# Design review: a nanobody against ribonuclease P protein component 2

The starting design is a 119-residue nanobody modeled against a largely helical face of ribonuclease P protein component 2, from a Candidatus Bathyarchaeota archaeon. All structures and binding effects described here are computed estimates that no experiment has checked.

Target sequence: MPVRGTGRRYLAISLDGGDAYSEQEVSDALYQAVRELFGYFGVSGLQPRLIEYDEETRKGIVRCSRSHTREMRAALALITEISNNDAAVRVTGASGTIKSLKANAASK

Starting design: QVKLEESGGGLVQAGRSLRLSCAASEHLDSLKVAGWFRQAPGKERESVAVIIFREDIISYADSVKGRFTISRDNAKKTLYLQMNSLKPEDTAVYYCAAASKGRIRFESWGQGTQVTVSS

This is the structural model for those sequences.
Amino acid sequence: MPVRGTGRRYLAISLDGGDAYSEQEVSDALYQAVRELFGYFGVSGLQPRLIEYDEETRKGIVRCSRSHTREMRAALALITEISNNDAAVRVTGASGTIKSLKANAASK
Amino acid sequence: QVKLEESGGGLVQAGRSLRLSCAASEHLDSLKVAGWFRQAPGKERESVAVIIFREDIISYADSVKGRFTISRDNAKKTLYLQMNSLKPEDTAVYYCAAASKGRIRFESWGQGTQVTVSS
């Protein structure tokens, strides 16, 4: 594979509806959505990763390649279930650093 | 469930072009996502090009960027893959796939069309 991207993008997410899901279940759903939409090489290009997820607040942070931020947003928007239960994922912010992302979330 | 039928495959020399077509049984507006996948002998199926209709996002495999173009004709209910500058490495069975709104998985697949690129 010829391309090696180093830029990162962080997306704040919030899960709406459904059950309380574990961090692992959310991580698996994220990976599966990217794989289903863009295939194995798409996963390699997007480099999706759940950086953190708080099960009580249903909020987390997803990291991806900067050059594929639109694809990552689309994959998240297309998630309709986690562990065979209804779920929806909203992206509530995007930033090049986690610090900036959390500062924006605090401002409402 | 949408039905899909590919056409346009064949044998071509390296450097030449082909256009694949994928006829859908429903208007493309009823789909959430559609795309082209390929599988060479002994390899896993891989994504080639995907279009996500509502977000108007198009994603290409790195190996085909700049050479392949996904497009559509809503009036004809048809998805296209224009393949330029073909290489022997592009030899594979090409599949069209789609998912209806309300589903994440590609649920509908065509039968596949063989593309063979000779040097």

Numbering runs sequentially along each chain rather than following an antibody scheme. In the nanobody's first binding loop, CDR1, Lys32 meets target Leu78 and Val33 meets target Leu37. Framework Ser47 and the CDR2 residues Val50, Ile52, Ile57 and Ser59 together cover target Phe38, Arg70, Glu71, Ala74 and Leu78. In CDR3, Ile104 rests against target Ala33, Leu78 and Ile79, Arg105 against target Glu36, and Phe106 against target Glu36 and Leu37.

Each round makes its replacements in the nanobody and is compared with the parent sequence, the best design so far. Replacements are discarded unless described as kept.

## Round 1: glutamate 55 to aspartate, aspartate 56 to tryptophan, serine 59 to arginine

These CDR2 replacements are predicted to weaken binding, and no reliable pose emerges. The parent's Glu55 and Asp56 only graze target Arg70, while Ser59 fits against target Phe38 and Glu71. Arginine may be too long for that spot, though removing an acid near Arg70 could also matter.

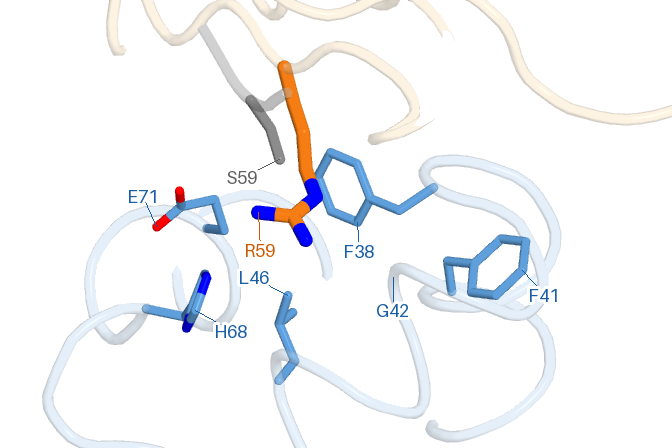
Serine 59 to arginine near target Phe38 and Glu71, with the old side chain gray, the new one orange and target residues blue. These views use one predicted model apiece and draw its polar contacts as dashes; only those that persist from model to model count as bonds in the text.

## Round 2: isoleucine 57 to valine, alanine 99 to tryptophan, arginine 103 to serine

The variant ranks far better, and all three replacements are kept. In CDR3, positions 99 and 103 previously had no stable contact; now Trp99 lies against target Leu78 and Ser103 against target Glu81. Val57 retains target Ala74 but releases Arg70. Glu55 gains target Ala74, Phe106 forms a backbone hydrogen bond to target Glu36, and Val50 leaves target Phe38. Covering a greasy leucine with a broad ring plausibly helps, although no replacement is tested alone.

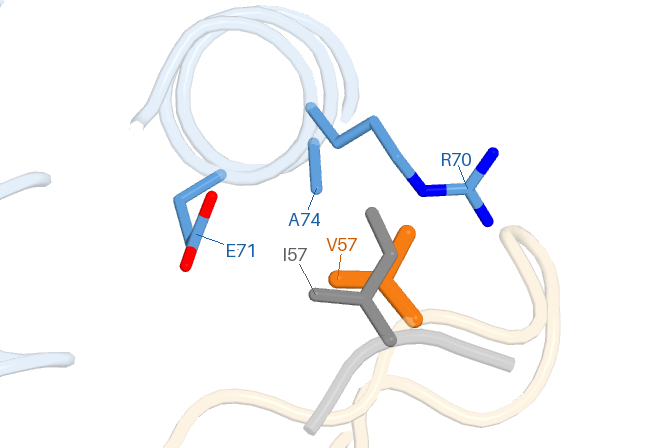
Isoleucine 57 to valine beside target Arg70, Glu71 and Ala74.

## Round 3: valine 33 to leucine, serine 59 to arginine, serine 103 to glycine

The combination is predicted to destabilize the complex severely, leaving its pose uncertain. Val33 sits against target Leu37 and Leu78, where leucine may not fit. Arg59 again puts a long side chain where serine meets target Phe38, and Gly103 removes the side chain beside target Glu81.

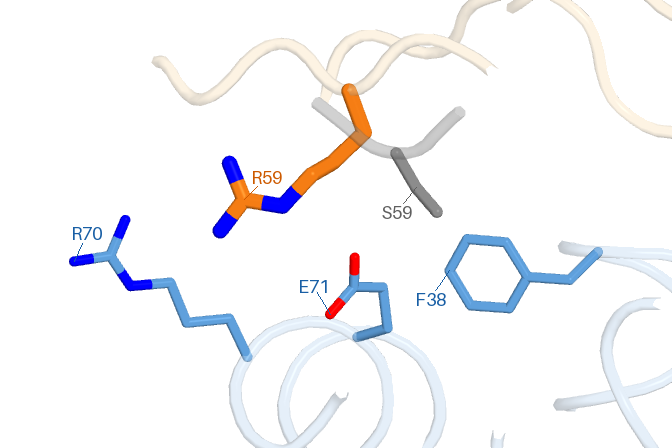
Serine 59 to arginine among target Phe38, Arg70 and Glu71.

## Round 4: isoleucine 52 to methionine, tryptophan 99 to phenylalanine, glycine 102 to asparagine

This design ranks worse. Met52 and Phe99 keep their predecessors' contacts, and both add target Leu37. However, Asn102 loses the backbone hydrogen bond that glycine makes to target Thr80. Ser103 also leaves target Glu81, and Ile104 leaves target Glu36 and Leu37, suggesting that CDR3 may need glycine's flexibility to seat itself.

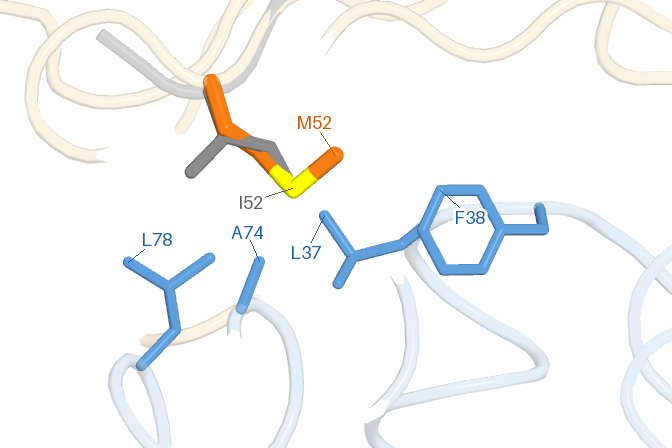
Isoleucine 52 to methionine amid target Leu37, Phe38, Ala74 and Leu78.

## Round 5: isoleucine 52 to threonine, serine 103 to lysine

The pair is predicted to be harmful. Smaller, polar Thr52 gives up target Phe38 and Leu78, touching Ala74 and Ala77 instead, while Lys103 trades target Glu81 for Asp86. The nanobody shifts, gaining CDR2 contacts with target Arg70 and Arg73 but losing Gly102's bond to target Thr80. Reduced hydrophobic packing is a likely cost.

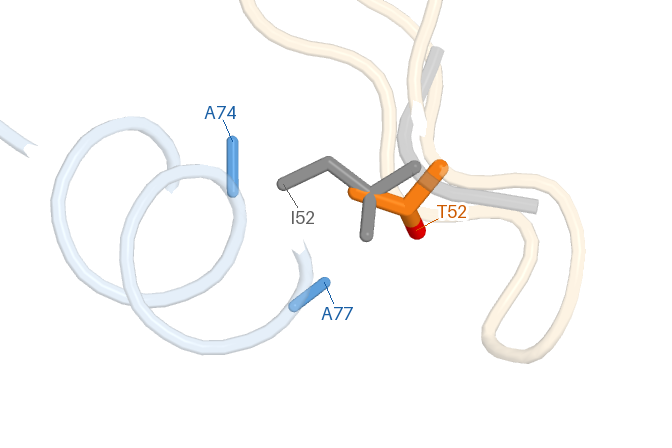
Isoleucine 52 to threonine near target Ala74 and Ala77, with the old binder laid onto the new pose.

## Round 6: isoleucine 52 to proline, glutamate 55 to tyrosine

Binding is predicted to weaken sharply, with no dependable placement of the nanobody. Proline may distort CDR2 where Ile52 bridges target Phe38, Ala74 and Leu78. Tyrosine also brings a bulky ring to where Glu55 lies close against target Ala74 and Ala77.

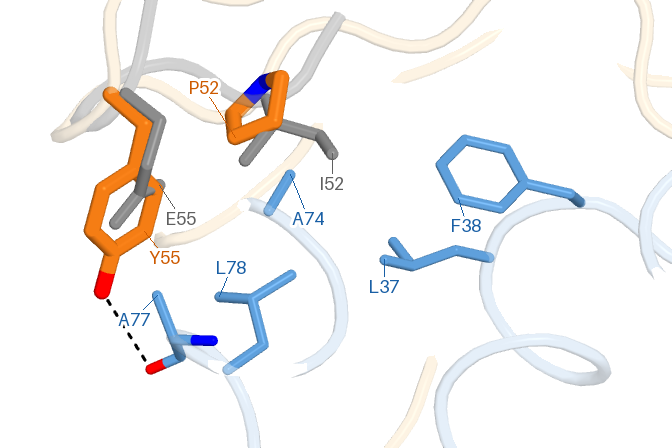
Glutamate 55 to tyrosine and isoleucine 52 to proline near target Phe38, Ala74, Ala77 and Leu78.

## Round 7: valine 57 to glutamate, tryptophan 99 to tyrosine, phenylalanine 106 to lysine

This variant ranks far worse and has no convincing pose. Charges replace Val57, against target Ala74, and Phe106, against target Glu36 and Leu37, while the ring covering target Leu78 shrinks. Placing charges against nonpolar surface is probably costly.

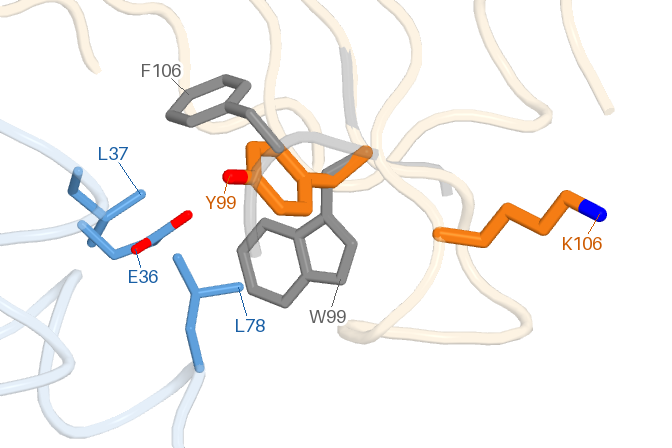
Tryptophan 99 to tyrosine and phenylalanine 106 to lysine, laid onto the parent's pose near target Glu36, Leu37 and Leu78.

## Round 8: glutamate 55 to aspartate, serine 103 to glycine, phenylalanine 106 to leucine

These replacements are predicted to be very harmful, and the pose is unresolved. All three shrink side chains, which in the parent meet target Ala74 and Ala77, Glu81, and Glu36 and Leu37, respectively. Leucine remains hydrophobic, so the flat ring at 106 may matter in itself.

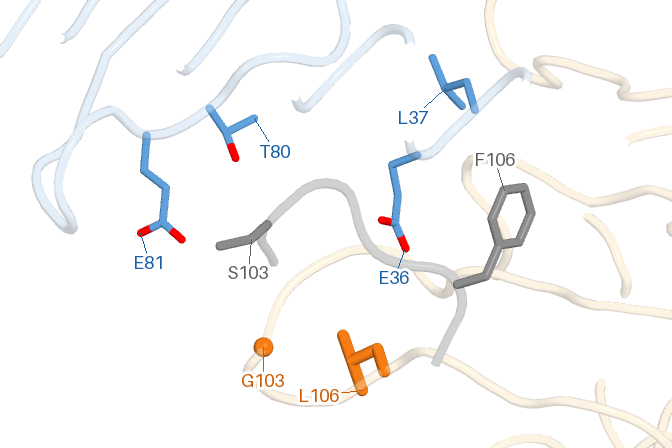
Serine 103 to glycine and phenylalanine 106 to leucine, laid onto the parent's pose near target Glu36, Leu37, Thr80 and Glu81.

## Round 9: arginine 105 to valine, phenylalanine 106 to tryptophan

The pair is predicted to be harmless but no improvement, so the parent sequence stands. Val105 only brushes target Glu36, where arginine packed. Trp106 preserves phenylalanine's contacts and adds a hydrogen bond to the backbone of target Glu36, while Val50 regains target Phe38. Gains and losses may cancel, but a larger ring appears to fit.

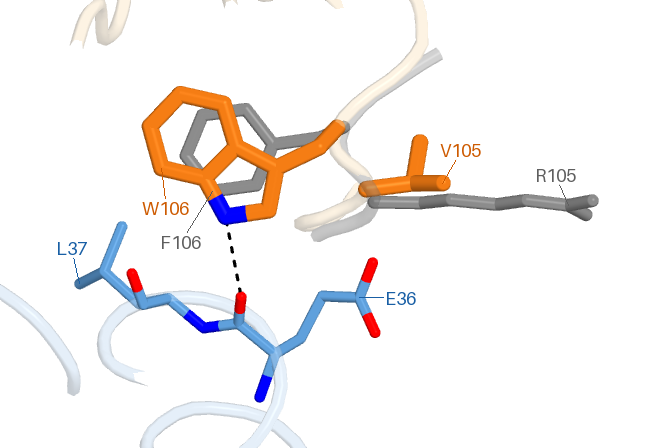
Phenylalanine 106 to tryptophan and arginine 105 to valine beside target Glu36 and Leu37.

## Round 10: valine 33 to threonine, glycine 102 to asparagine, arginine 105 to glutamate

The set is predicted to destabilize the complex greatly, and no clear pose remains. Thr33 brings a hydroxyl to valine's site against target Leu37 and Leu78. Asn102 again replaces the glycine bonded to target Thr80, and Glu105 could repel arginine's former partner, target Glu36.

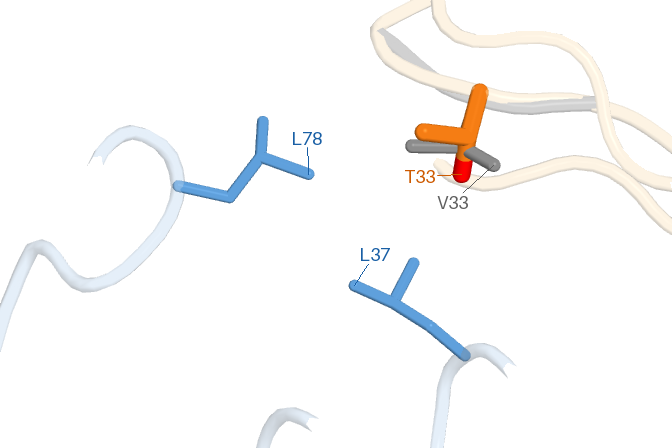
Valine 33 to threonine, laid onto the parent's pose near target Leu37 and Leu78.

## Round 11: glutamate 55 to asparagine, serine 103 to aspartate, arginine 105 to tyrosine

The result ranks far worse, without a trustworthy pose. Asp103 puts an acid where serine meets target Glu81, and Tyr105 removes a positive charge beside target Glu36, so poorer charge matching is plausible. Asn55 also shortens the side chain reaching target Ala74 and Ala77.

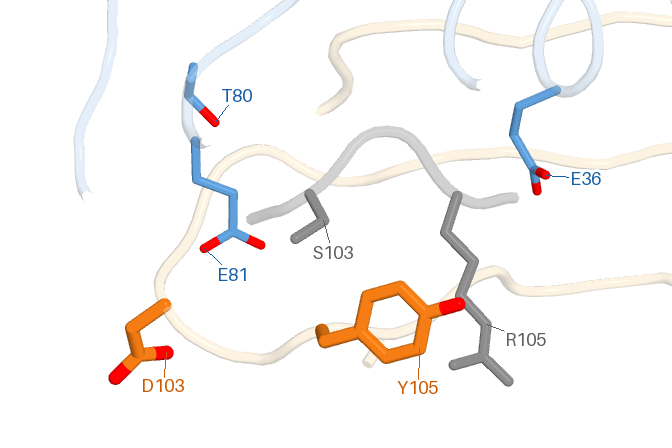
Serine 103 to aspartate and arginine 105 to tyrosine, laid onto the parent's pose near target Glu36, Thr80 and Glu81.

## Round 12: glutamate 55 to isoleucine, valine 57 to threonine

Together these are predicted to weaken binding. Ile55 holds target Ala74 but loses Ala77. Thr57 leaves target Ala74 and merely skims Arg70, although Val50 recovers target Phe38. Threonine is about valine's size, so its hydroxyl may be a poor match for the alanine's methyl group.

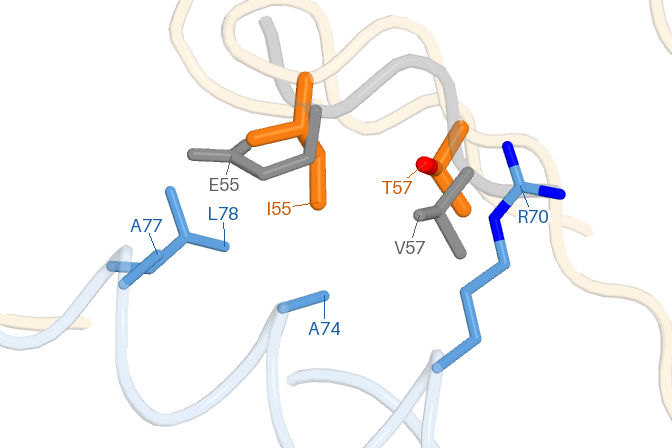
Glutamate 55 to isoleucine and valine 57 to threonine near target Arg70, Ala74 and Ala77.

## Round 13: isoleucine 52 to valine, phenylalanine 53 to isoleucine, tryptophan 99 to arginine

The design ranks worse. Shorter Val52 keeps target Leu78 but loses Phe38 and Ala74; position 53 has no lasting contact either way. Arg99 still lies on target Leu78 and adds a hydrogen bond to its backbone, and Val50 regains target Phe38. These gains apparently cannot offset thinner packing, as Glu55, Ser103 and Ile104 also lose contacts.

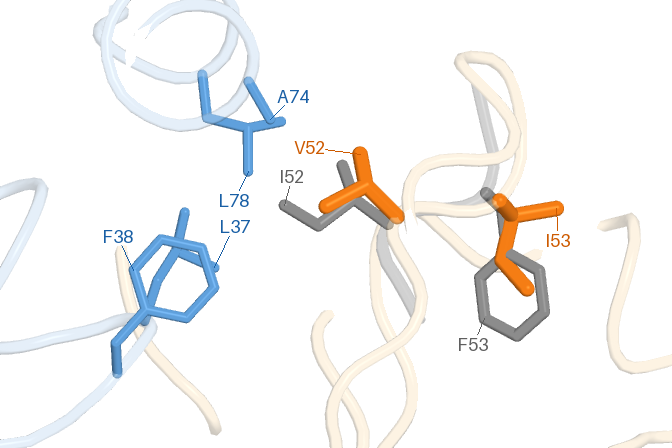
Isoleucine 52 to valine and phenylalanine 53 to isoleucine near target Phe38, Ala74 and Leu78.

## Round 14: valine 33 to leucine, glutamate 55 to methionine, valine 57 to tryptophan

The trio is predicted to weaken binding greatly, yielding no reliable pose. The parent's Val33 fits against target Leu37 and Leu78, and both Glu55 and Val57 meet target Ala74. All three new side chains are hydrophobic, so crowding, perhaps by tryptophan, seems likelier than a polarity mismatch.

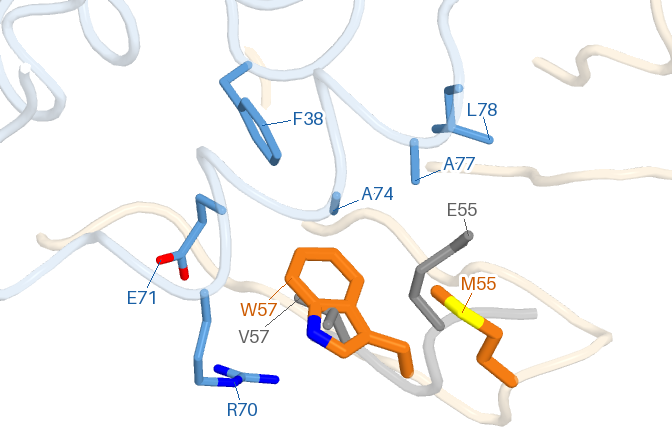
Valine 57 to tryptophan and glutamate 55 to methionine around target Arg70, Glu71, Ala74 and Ala77.

## Round 15: serine 59 to aspartate, isoleucine 104 to alanine, phenylalanine 106 to alanine

These changes are predicted to be strongly harmful, and the pose is again uncertain. Ile104 spans target Ala33, Glu36, Leu37, Leu78 and Ile79, with Phe106 alongside on Glu36 and Leu37. Two alanines probably hollow out this patch, while Asp59 may repel target Glu71.

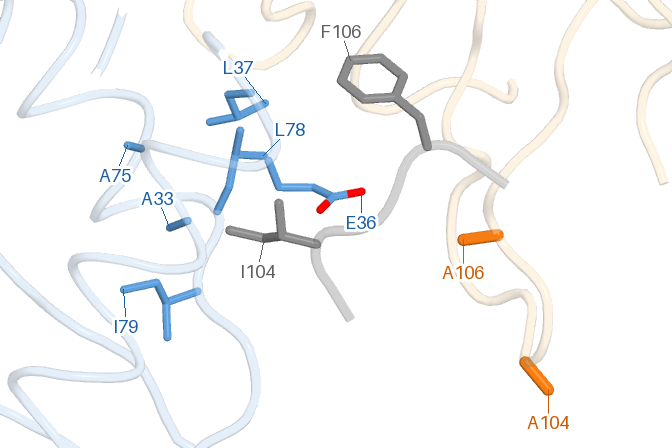
Isoleucine 104 and phenylalanine 106 to alanine, laid onto the parent's pose near target Ala33, Glu36, Leu37, Leu78 and Ile79.

## Round 16: isoleucine 58 to leucine, phenylalanine 106 to tyrosine

The pair is predicted to stabilize the complex and is kept. Tyr106 preserves the ring's packing on target Glu36 and Leu37, and a hydrogen bond to the Leu37 backbone replaces the earlier one to Glu36. Leu58 grazes target Glu71, where isoleucine had no steady contact. Val50 regains target Phe38, and Val33 loses target Leu78. Tyrosine's added hydroxyl is a plausible source of the gain.

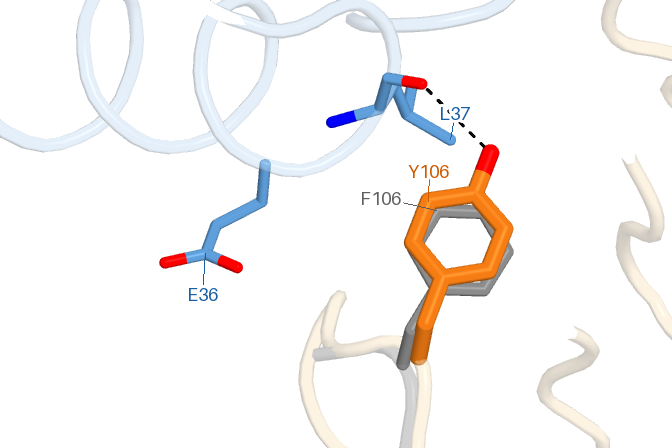
Phenylalanine 106 to tyrosine beside target Glu36 and Leu37.

## Round 17: leucine 58 to isoleucine, serine 103 to glycine

The variant ranks about level with the parent sequence, which stays. Ile58 drops the faint contact with target Glu71. Gly103 gives up serine's packing and hydrogen bond with target Glu81 and only brushes Thr80 and Glu81. Neither Leu58 nor Ser103 seems essential, which indirectly supports Tyr106 as the previous round's useful replacement.

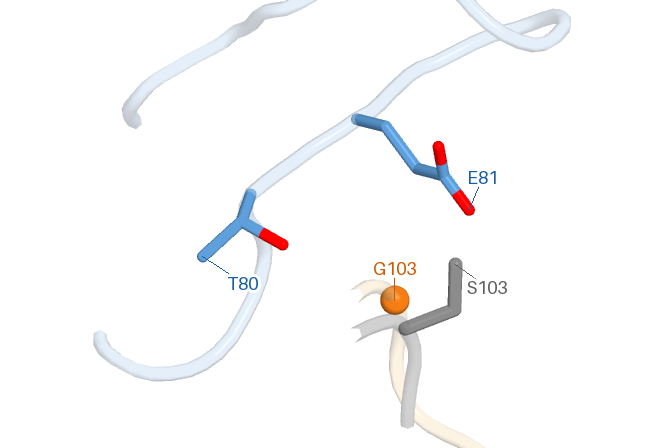
Serine 103 to glycine near target Thr80 and Glu81.

## Round 18: aspartate 56 to glutamine, serine 59 to asparagine, serine 103 to arginine

These replacements are predicted to strengthen binding, and all are kept. Asn59 maintains serine's packing on target Phe38 and Glu71 and its hydrogen bond to Glu71. Arg103, the starting residue restored, touches target Glu81 without serine's hydrogen bond. Gln56 loses a backbone hydrogen bond to target Arg70, and Tyr106 leaves target Glu36. These contacts do not explain the gain, though a more positive nanobody may suit the target's glutamates.

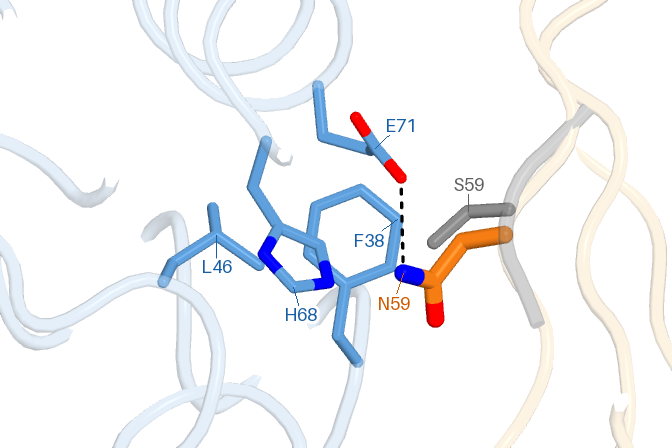
Serine 59 to asparagine among target Phe38, Leu46, His68 and Glu71.

## Round 19: valine 33 to isoleucine, tyrosine 106 to arginine

The design ranks far worse, with no credible pose. Both parent residues rest on target Leu37, and Tyr106 also bonds to its backbone. Losing the aromatic ring may be responsible, as may the extra bulk at 33.

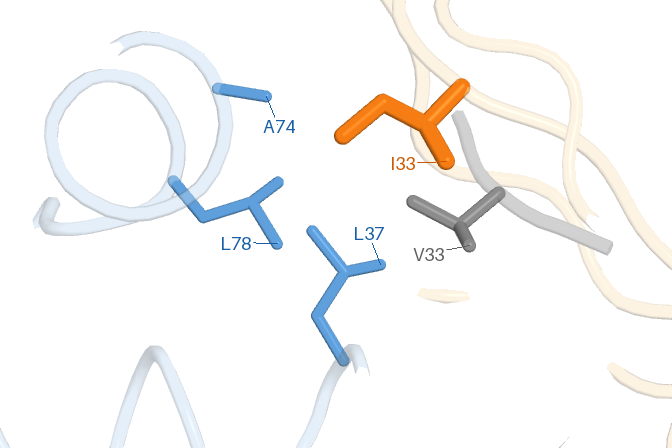
Valine 33 to isoleucine near target Leu37, Ala74 and Leu78.

## The final design

The best design comes from round 18. It ranks far better than the start, and its predicted interface is moderately confident. It differs from the start at Gln56, Val57, Leu58, Asn59, Trp99 and Tyr106.

Final sequence: QVKLEESGGGLVQAGRSLRLSCAASEHLDSLKVAGWFRQAPGKERESVAVIIFREQVLNYADSVKGRFTISRDNAKKTLYLQMNSLKPEDTAVYYCAAWSKGRIRYESWGQGTQVTVSS

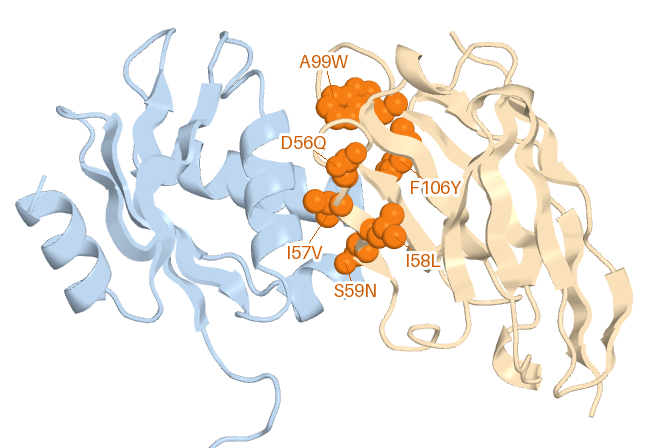
The final complex, with the target pale blue, the nanobody pale orange and side chains that differ from the start as orange spheres.

## What this target wants from a binder

The predictions favor close hydrophobic coverage of target Leu37, Phe38, Ala74 and Leu78. Nanobody Ile52 and Ile104 carry much of it, supported by Trp99 on target Leu78, Val50 on target Phe38, and compact valines at 33 and 57. Position 106 appears to need an aromatic ring, preferably tyrosine, which can also bond to the backbone of target Leu37.

Around that patch, the models favor a small, neutral hydrogen-bonding residue at 59 for target Glu71, glutamate at 55 against target Ala74, and glycine at 102. Position 103 is more permissive, accepting serine, glycine or arginine beside target Glu81.

The predictions argue against charged or nonaromatic residues at 106, shortened side chains at 52 and 104, bulk at 33, 57 or 59, polar residues at 33 or 57, and acids at 59, 103 or 105, which face target glutamates. Because every round combines replacements, each preference remains an inference.